Q: What are the two sequences?

A: The target is a DUF2175 family protein from Ferroplasma sp.: MEYGCYVCNKIIKTGEKFTFTKEGPVHMDCFVAAERKKVPEGKAEYLRNLSMILDYELTMLVSLLSLKSEDKETSELIRRRINAIEKQAGETTGLIYNL

The starting binder is a nanobody: QVQLQESGGGLVQPGGSLRLSCAASGDIDSIVAMGWYRQSPGKQRELVATILSWEETDHVYSVKGRFTISRENAKNAWYLQMNSLKPEDTGVYYCHAFSYSEGSSWGQGTQVTVSS

Modelled complex:
């Protein structure tokens, strides 16, 4: 099942950076742009910093999802790293969403 | 892979209540969002409510003032309590889980019909 971004209403494609809020799935760039419109001017720098962190987290997530290994120990480590970064990206998303 | 099993749909009069349940099995540790979508006649499938994995276990919030979503981590289950039902709530309700690695997982859908 394909997702539509709740900001731009376009399908989120494989390999694109996206996240999830209570409003549903959303492209990373669409999410940041939408949140920038509602954030007070005094918090603009904080939003910029959180957005850079989210970008790094989602970039790593996409990279790890494409990484393959036939070695069982390496494959299990990759899985654990994916799970950890998913949680971190979710927490960063929540911080941005609640500014 | 995540497998989802729904229950609790049915026929109810306006003003009535239903509680939908979803049980998850399989790769449940990868789920980052869990919740419910619905598809009303003649409309696109729409998000009803979702709980994000980084939220607290007992996180419950009202959607549209009449629906409450909750989860029970010990059973890998989540619920949609629907109160004060109206005819426009009629549709097929799908439980939903999301992970970045697998994308969306859907239940089979359960029919909710609100009719006089």
């Amino acid at each position: 099942m394909e997702y539509g971004c709740y900001v731009c209403n376009k399908i989120i494609k494989t390999g694109e950076k996206f996240t999830f809020t209570k409003e549903g799935p959303v492209h990373m760039d669409c999410f940041v742009a939408a949140e920038r419109k509602k954030v007070p001017e005094g918090k603009a720098e904080y939003l910029r910093n959180l957005s850079m962190i989210l970008d790094y987290e989602l970039t790593m997530l996409v990279s790890l999802l494409s990484l393959k290994s036939e070695d069982k120990e390496t494959s299990e480590l990759i899985r654990r790293r994916i799970n950890a970064i998913e949680k971190q990206a979710g927490e960063t998303t929540g911080l941005i969403y609640n500014l | 892979q995540v497998q989802l099993q729904e229950s609790g749909g049915g026929l109810v009069q306006p003003g009535g209540s239903l509680r939908l349940s979803c049980a998850a099995s399989g790769d449940i540790d990868s789920i980052v969002a869990m919740g419910w979508y619905r598809q009303s006649p003649g409309k696109q499938r729409e998000l009803v409510a979702t709980i994000l994995s980084w939220e607290e276990t007992d996180h419950v919030y009202s959607v549209k003032g009449r629906f409450t979503i909750s989860r029970e981590n010990a059973k890998n289950a989540w619920y949609l309590q629907m109160n004060s039902l109206k005819p426009e709530d009629t549709g097929v309700y799908y439980c939903h889980a999301f992970s970045y690695s697998e994308g969306s997982s859907w239940g089979q859908g359960t029919q909710v019909t609100v009719s006089s």

Q: Where does the nanobody sit?

A: It lies across a target strand running from F18 to T21. Loop residues such as M1, Y3, K22 and E23 flank the site, along with helices bearing L61, E86 and G90. All structures and binding effects here are computed, not measured. Numbering is sequential along each chain, with no antibody scheme. Each step alters the incumbent, the best design so far.

Q: The first change is F98I, in the binder's CDR3. What happens?

A: It ranks far lower, and the starting design stays. F98 rests against the target's aromatic Y3, F18 and F20, whereas the isoleucine variant cannot be placed reliably. A shorter side chain that branches near the backbone may fit poorly among those rings.

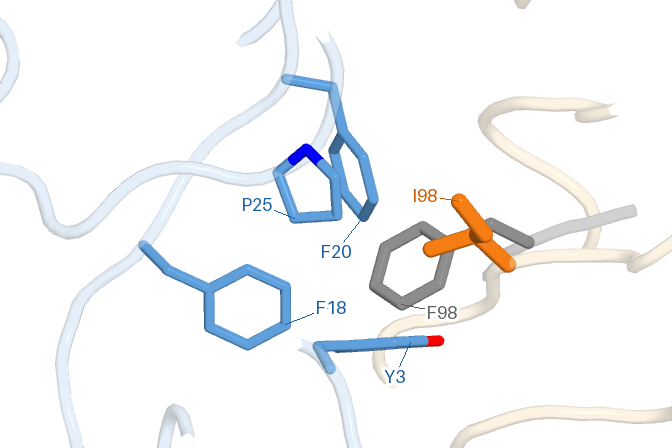
F98I beside target Y3, F18, F20 and P25, with the old side chain gray, the new one orange and target residues blue. The close-ups each come from a single predicted structure, whose polar contacts are dashed; the text goes by what most predictions agree on, which may be fewer bonds.

Q: What about W54Y, in CDR2?

A: Predicted affinity is essentially unchanged, so W54 stays. Tryptophan lies against the target's G90 and hydrogen bonds to its backbone. Tyrosine touches G90, E91 and G94 and bonds to the backbone of G94 instead. Glycines leave a helix surface open, which plausibly suits either flat ring.

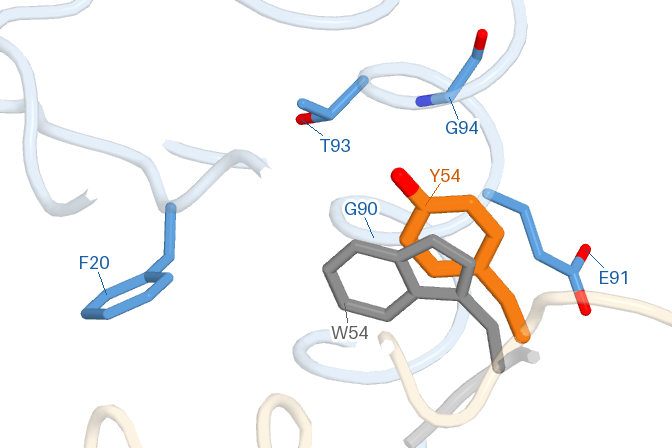
W54Y with target G90, E91, T93 and G94.

Q: And F98M together with E102L, both in CDR3?

A: The pair scores above the start and becomes the incumbent. M98 keeps the target's Y3 and F20, trading F18 for P25. E102 has no lasting contact, but L102 settles against Y3, K13, T14 and F18. Elsewhere, the binder's V32 and Y100 gain F20 and S99 bonds to Y3 through its backbone, while V32 leaves E86 and the backbone hydrogen bonds involving E86 and G90 go. Covering a largely nonpolar patch with leucine is a plausible benefit, though this step cannot divide the credit.

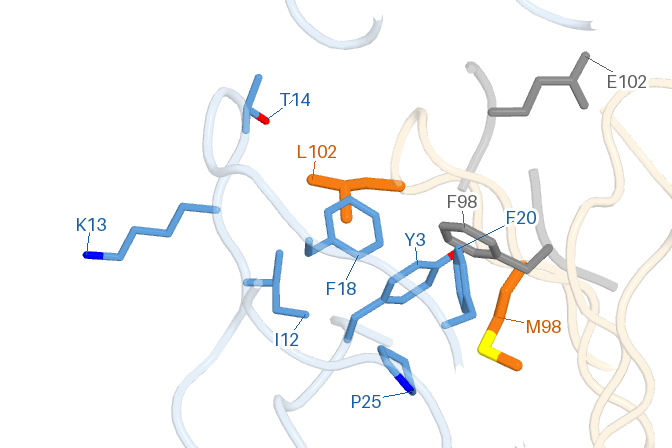
F98M and E102L with target Y3, K13, T14, F18, F20 and P25.

Q: Does M34V, in CDR1, make a difference?

A: It ranks level with the incumbent and is not kept. Neither side chain makes a sustained contact with the target, and the smaller one appears to be tolerated.

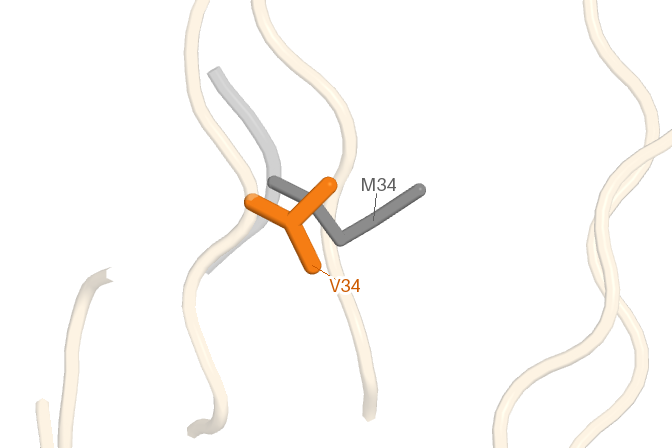
M34V, with no target residue near enough to draw.

Q: How does Y100T fare, in CDR3?

A: Predicted affinity falls sharply. Y100 spans the target's F18, T19, F20, L61 and E86, and hydrogen bonds to T19. Threonine still touches F18, F20 and L61 and forms hydrogen bonds with E86, but loses T19. The binder's L102 also slips off Y3, K13 and T14. The new bonds apparently cannot replace a large ring filling the space between strand and helices.

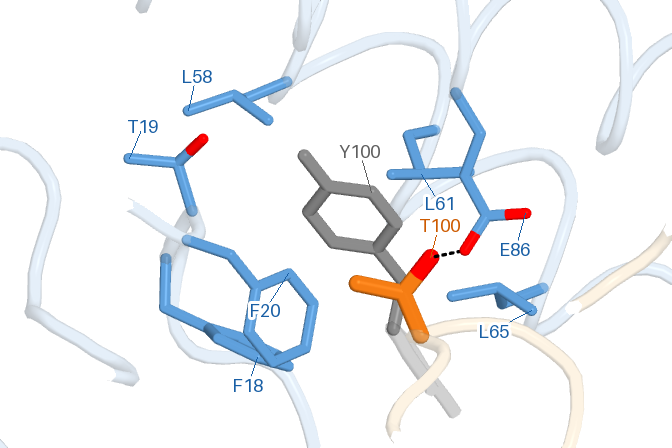
Y100T with target F18, T19, F20, L61 and E86.

Q: What does G103E do, further along that loop?

A: It is predicted to stabilize the complex and is carried forward. Glycine and glutamate make the same backbone hydrogen bond to the target's Y3, so the contacts do not explain the gain. Replacing a flexible glycine might steady the loop.

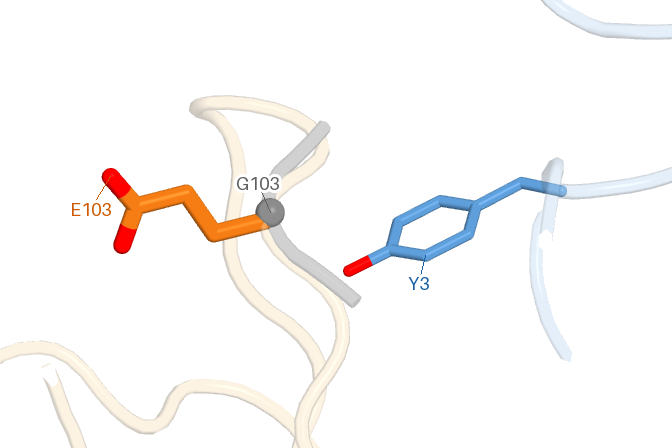
G103E next to target Y3.

Q: Suppose the change is Y100K?

A: By the model, that design is much less likely to bind. Tyrosine's contacts with the target strand, L61 and E86 give way to no dependable binding arrangement. Lysine could in principle pair with E86, but it probably brings a charge into largely hydrophobic surroundings without supplying the ring's broad surface.

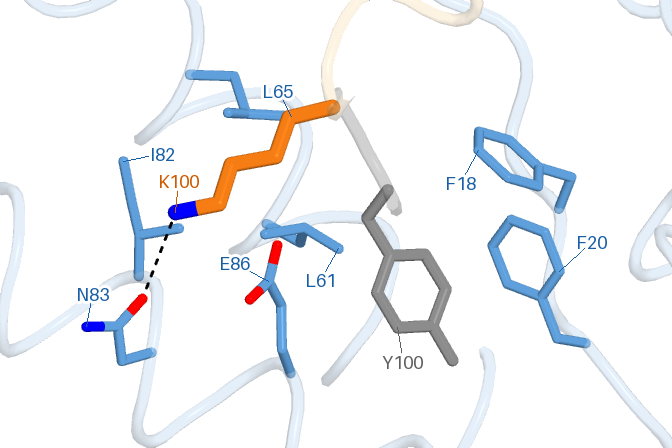
Y100K with target F18, F20, L61, L65 and E86.

Q: And D58F, in the binder's CDR2?

A: It scores below the incumbent. Neither aspartate nor phenylalanine holds a contact with the target, which leaves the drop unexplained by the interface.

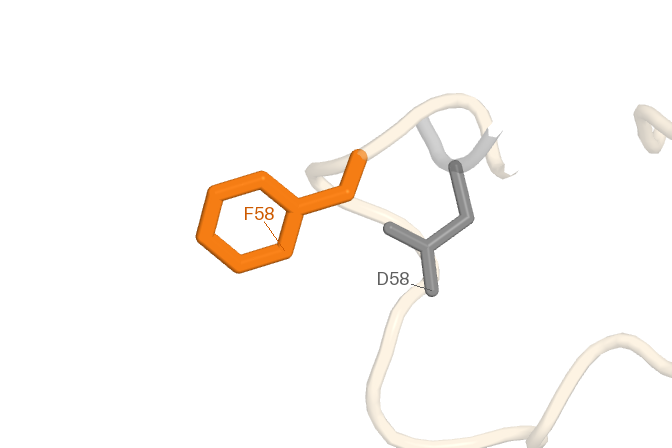
D58F, with the old binder laid onto the new pose and no target residue close enough to show.

Q: What comes of combining A97V and S104P in CDR3?

A: Together they are predicted to destabilize the complex severely. Before and after, position 97 only grazes the target's Y3, and position 104 grazes M1 and Y3. The binder's V32 regains E86, but E103 loses its backbone bond to Y3. Proline or the bulkier valine may distort the loop, and either could be responsible.

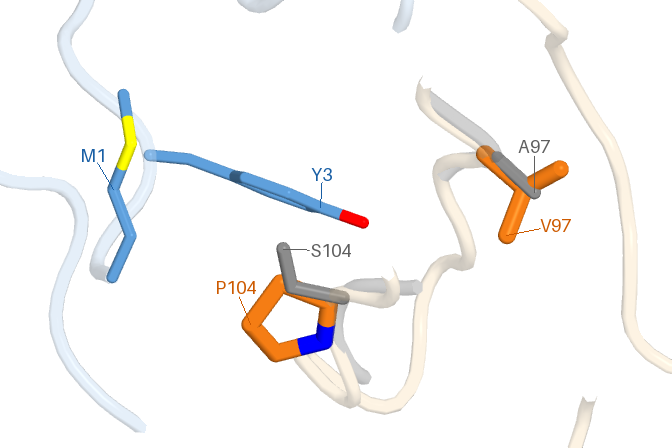
A97V and S104P near target M1 and Y3.

Q: How about Y100R with L102Y?

A: This variant ranks far below the incumbent and yields no trustworthy bound structure. It replaces both the tyrosine between the target's strand and helices and the leucine lying against Y3, I12, K13, T14 and F18. Disturbing both patches may be too much, but their shares cannot be separated.

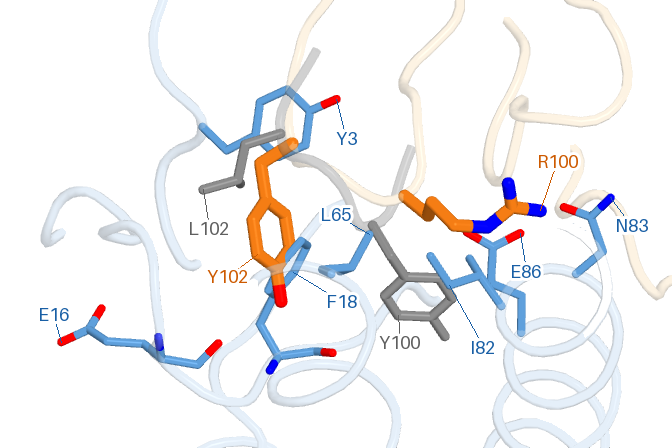
Y100R and L102Y laid onto the earlier design's pose, with target Y3, F18, L65 and E86.

Q: And L102I by itself?

A: Predicted affinity falls. Of the target patch that leucine covers, isoleucine keeps only F18, although the binder's S104 picks up Y3. The two are isomers with similar hydrophobicity, so shape is the likely cause: leucine branches farther from the backbone, which seems to suit this surface.

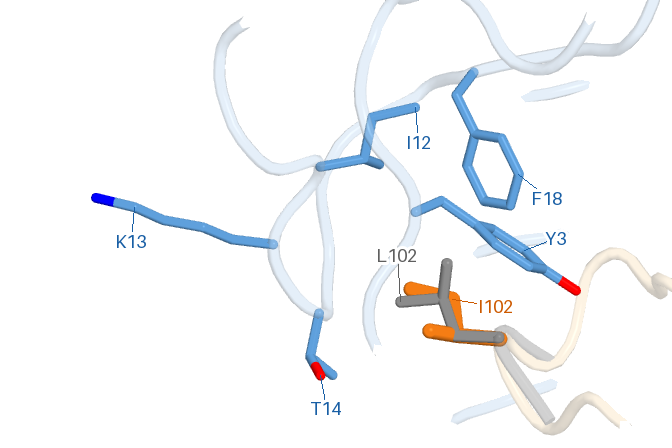
L102I with target Y3, I12, K13, T14 and F18.

Q: What if W54T is paired with L102W?

A: The design scores far below the incumbent. T54 loses tryptophan's contact with the target's G90, and W102 retains just T14 from leucine's patch. Threonine may be too short at one site and tryptophan too bulky at the other, though neither change is isolated.

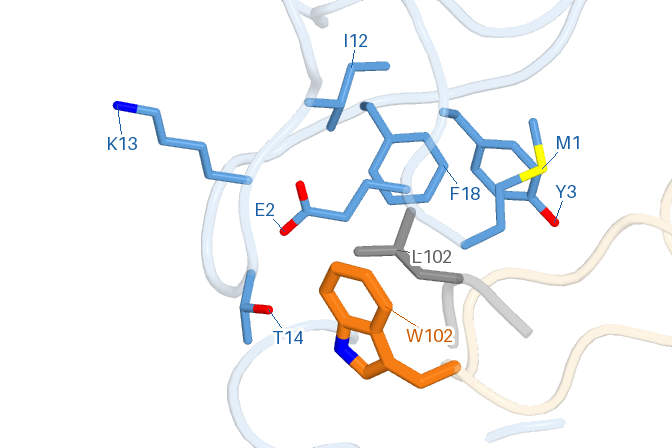
L102W with target Y3, I12, K13, T14 and F18.

Q: Back in CDR2, what is the effect of L52P?

A: Predicted affinity rises greatly, making this the new incumbent. Proline keeps leucine's contacts with the target's F20 and T21 and adds K22. The nearby binder residue W54 now hydrogen bonds to the backbone of F20 and gains contact with T21 and G94, while M98 lets go of P25. Proline restricts the backbone, so it may hold CDR2 in a shape that seats the tryptophan between strand and helix.

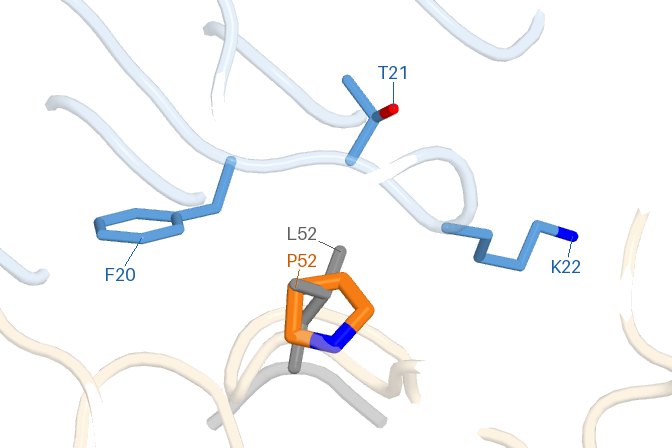
L52P with target F20, T21 and K22.

Q: What about T50V, also in CDR2, together with Y100R?

A: The combination ranks lower. V50 keeps the target's K22 and adds G24. R100 forms a salt bridge with E86, bonds to the backbone of F18 and touches F18, L61 and L65, but gives up tyrosine's contacts with T19, F20 and L58. Arginine can therefore be accommodated in this design. Losing the ring probably outweighs the salt bridge, in line with the other changes at 100, but V50 may contribute.

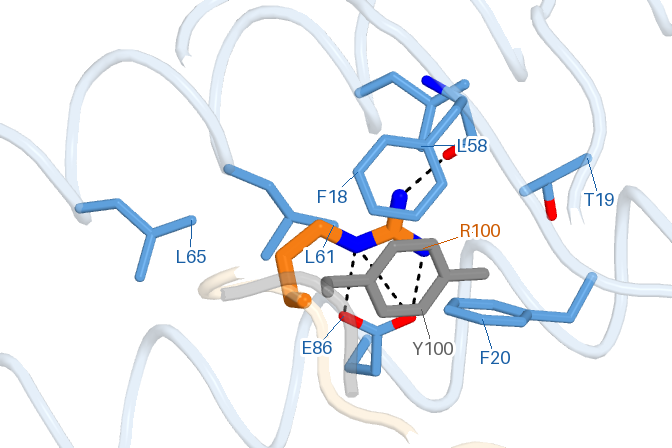
Y100R with target F18, T19, F20, L58, L61, L65 and E86.

Q: How does M98W compare?

A: It is less likely to bind, by the model. Tryptophan keeps methionine's contacts with the target's Y3 and F20 and reaches P25, but the binder's P52 comes away from F20. The larger ring may nudge CDR2 out of place, so an added contact need not be a net gain.

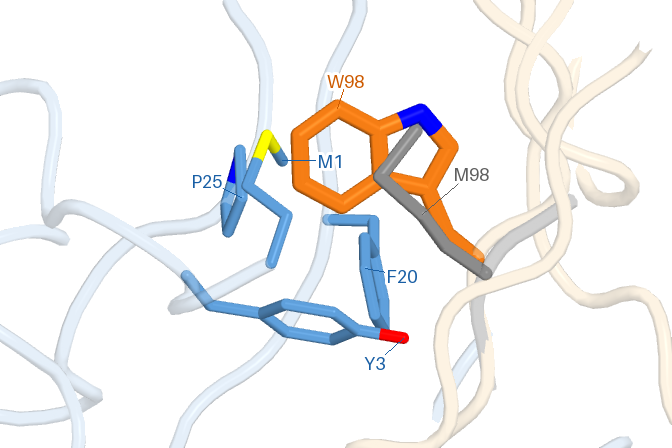
M98W with target M1, Y3, F20 and P25.

Q: And W54H with S104F?

A: Predicted affinity drops. H54 touches the target's G90 and T93 and bonds to the backbone of G90, but loses tryptophan's bond to F20 and its contacts with T21, G94 and Y97. F104 lies against M1 and Y3, which serine only brushes. The binder's E55 also loses a salt bridge to K22, P52 leaves F20, and L102 leaves K13. Histidine may be too small to span strand and helix, although the change at 104 could matter as well.

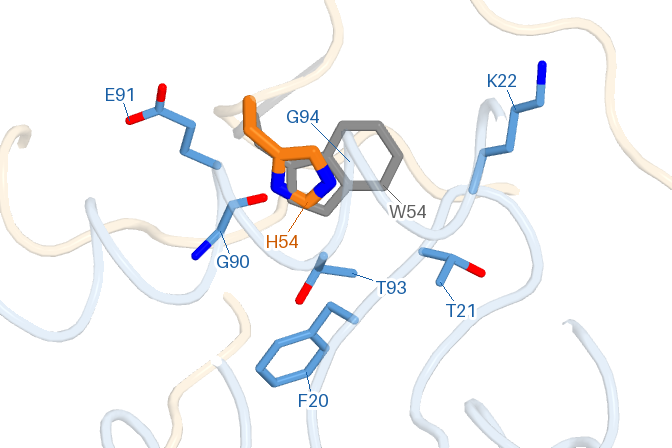
W54H with target F20, T21, G90, T93 and G94.

Q: What does S104R do alone?

A: It is predicted to destabilize the complex. Arginine finds no stable target contact, and the binder's E103 loses its backbone bond to Y3. Again P52 leaves F20 and L102 leaves K13, while V32 gains E86 and H96 bonds to Y3. This suggests a shift in how the whole nanobody sits.

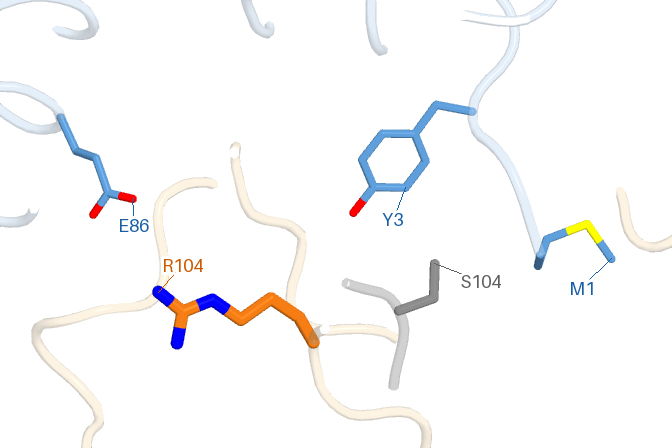
S104R with target M1, Y3 and E86.

Q: And S104A?

A: Alanine also scores below serine. The faint contact with the target's M1 and Y3 disappears, the same shifts recur at binder V32, P52, H96 and L102, and the framework's R45 loses M1. Since a small replacement fares poorly too, bulk alone is not the explanation. Serine may help shape CDR3, though its own contacts do not show how.

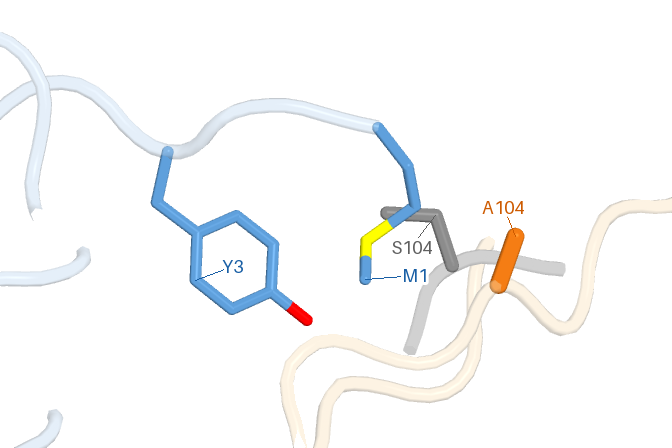
S104A near target M1 and Y3.

Q: Which design comes out best overall?

A: The one carrying L52P, F98M, E102L and G103E. It ranks far above the start, and its interface is predicted with confidence: QVQLQESGGGLVQPGGSLRLSCAASGDIDSIVAMGWYRQSPGKQRELVATIPSWEETDHVYSVKGRFTISRENAKNAWYLQMNSLKPEDTGVYYCHAMSYSLESSWGQGTQVTVSS

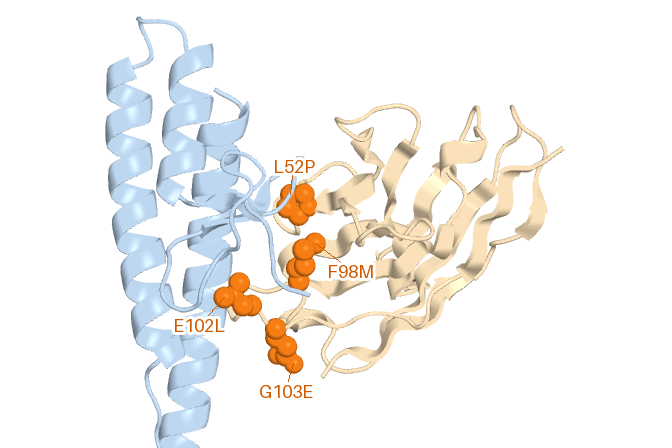
The whole final complex, with the target pale blue, the binder pale orange and side chains that differ from the start as orange spheres.

Q: So what does this target want from a binder?

A: The predictions favor close-fitting, mostly hydrophobic cover for the target's Y3, F18 and F20, secured by hydrogen bonds. In the binder's CDR3, that means tyrosine at 100, reaching between strand and helices and bonding to T19, and leucine at 102, against Y3, K13, T14 and F18. Flexible methionine at 98 outranks tryptophan. Glutamate at 103 and serine at 104 are preferred, perhaps for loop shape, since the backbone at 99 and 103 bonds to Y3.

In CDR2, they favor proline at 52 with a large aromatic at 54. Tryptophan there links the target strand to the helix around G90 and G94, and tyrosine matches it in a design without the proline. The binder's E55 adds a salt bridge to K22, though its value is untested.

The predictions argue against small or positively charged residues at 100, isoleucine at 98 or 102, phenylalanine at 58, and replacing S104. Designs with a bulky aromatic at 102 or a smaller residue at 54 also rank lower, although those changes only appear in pairs.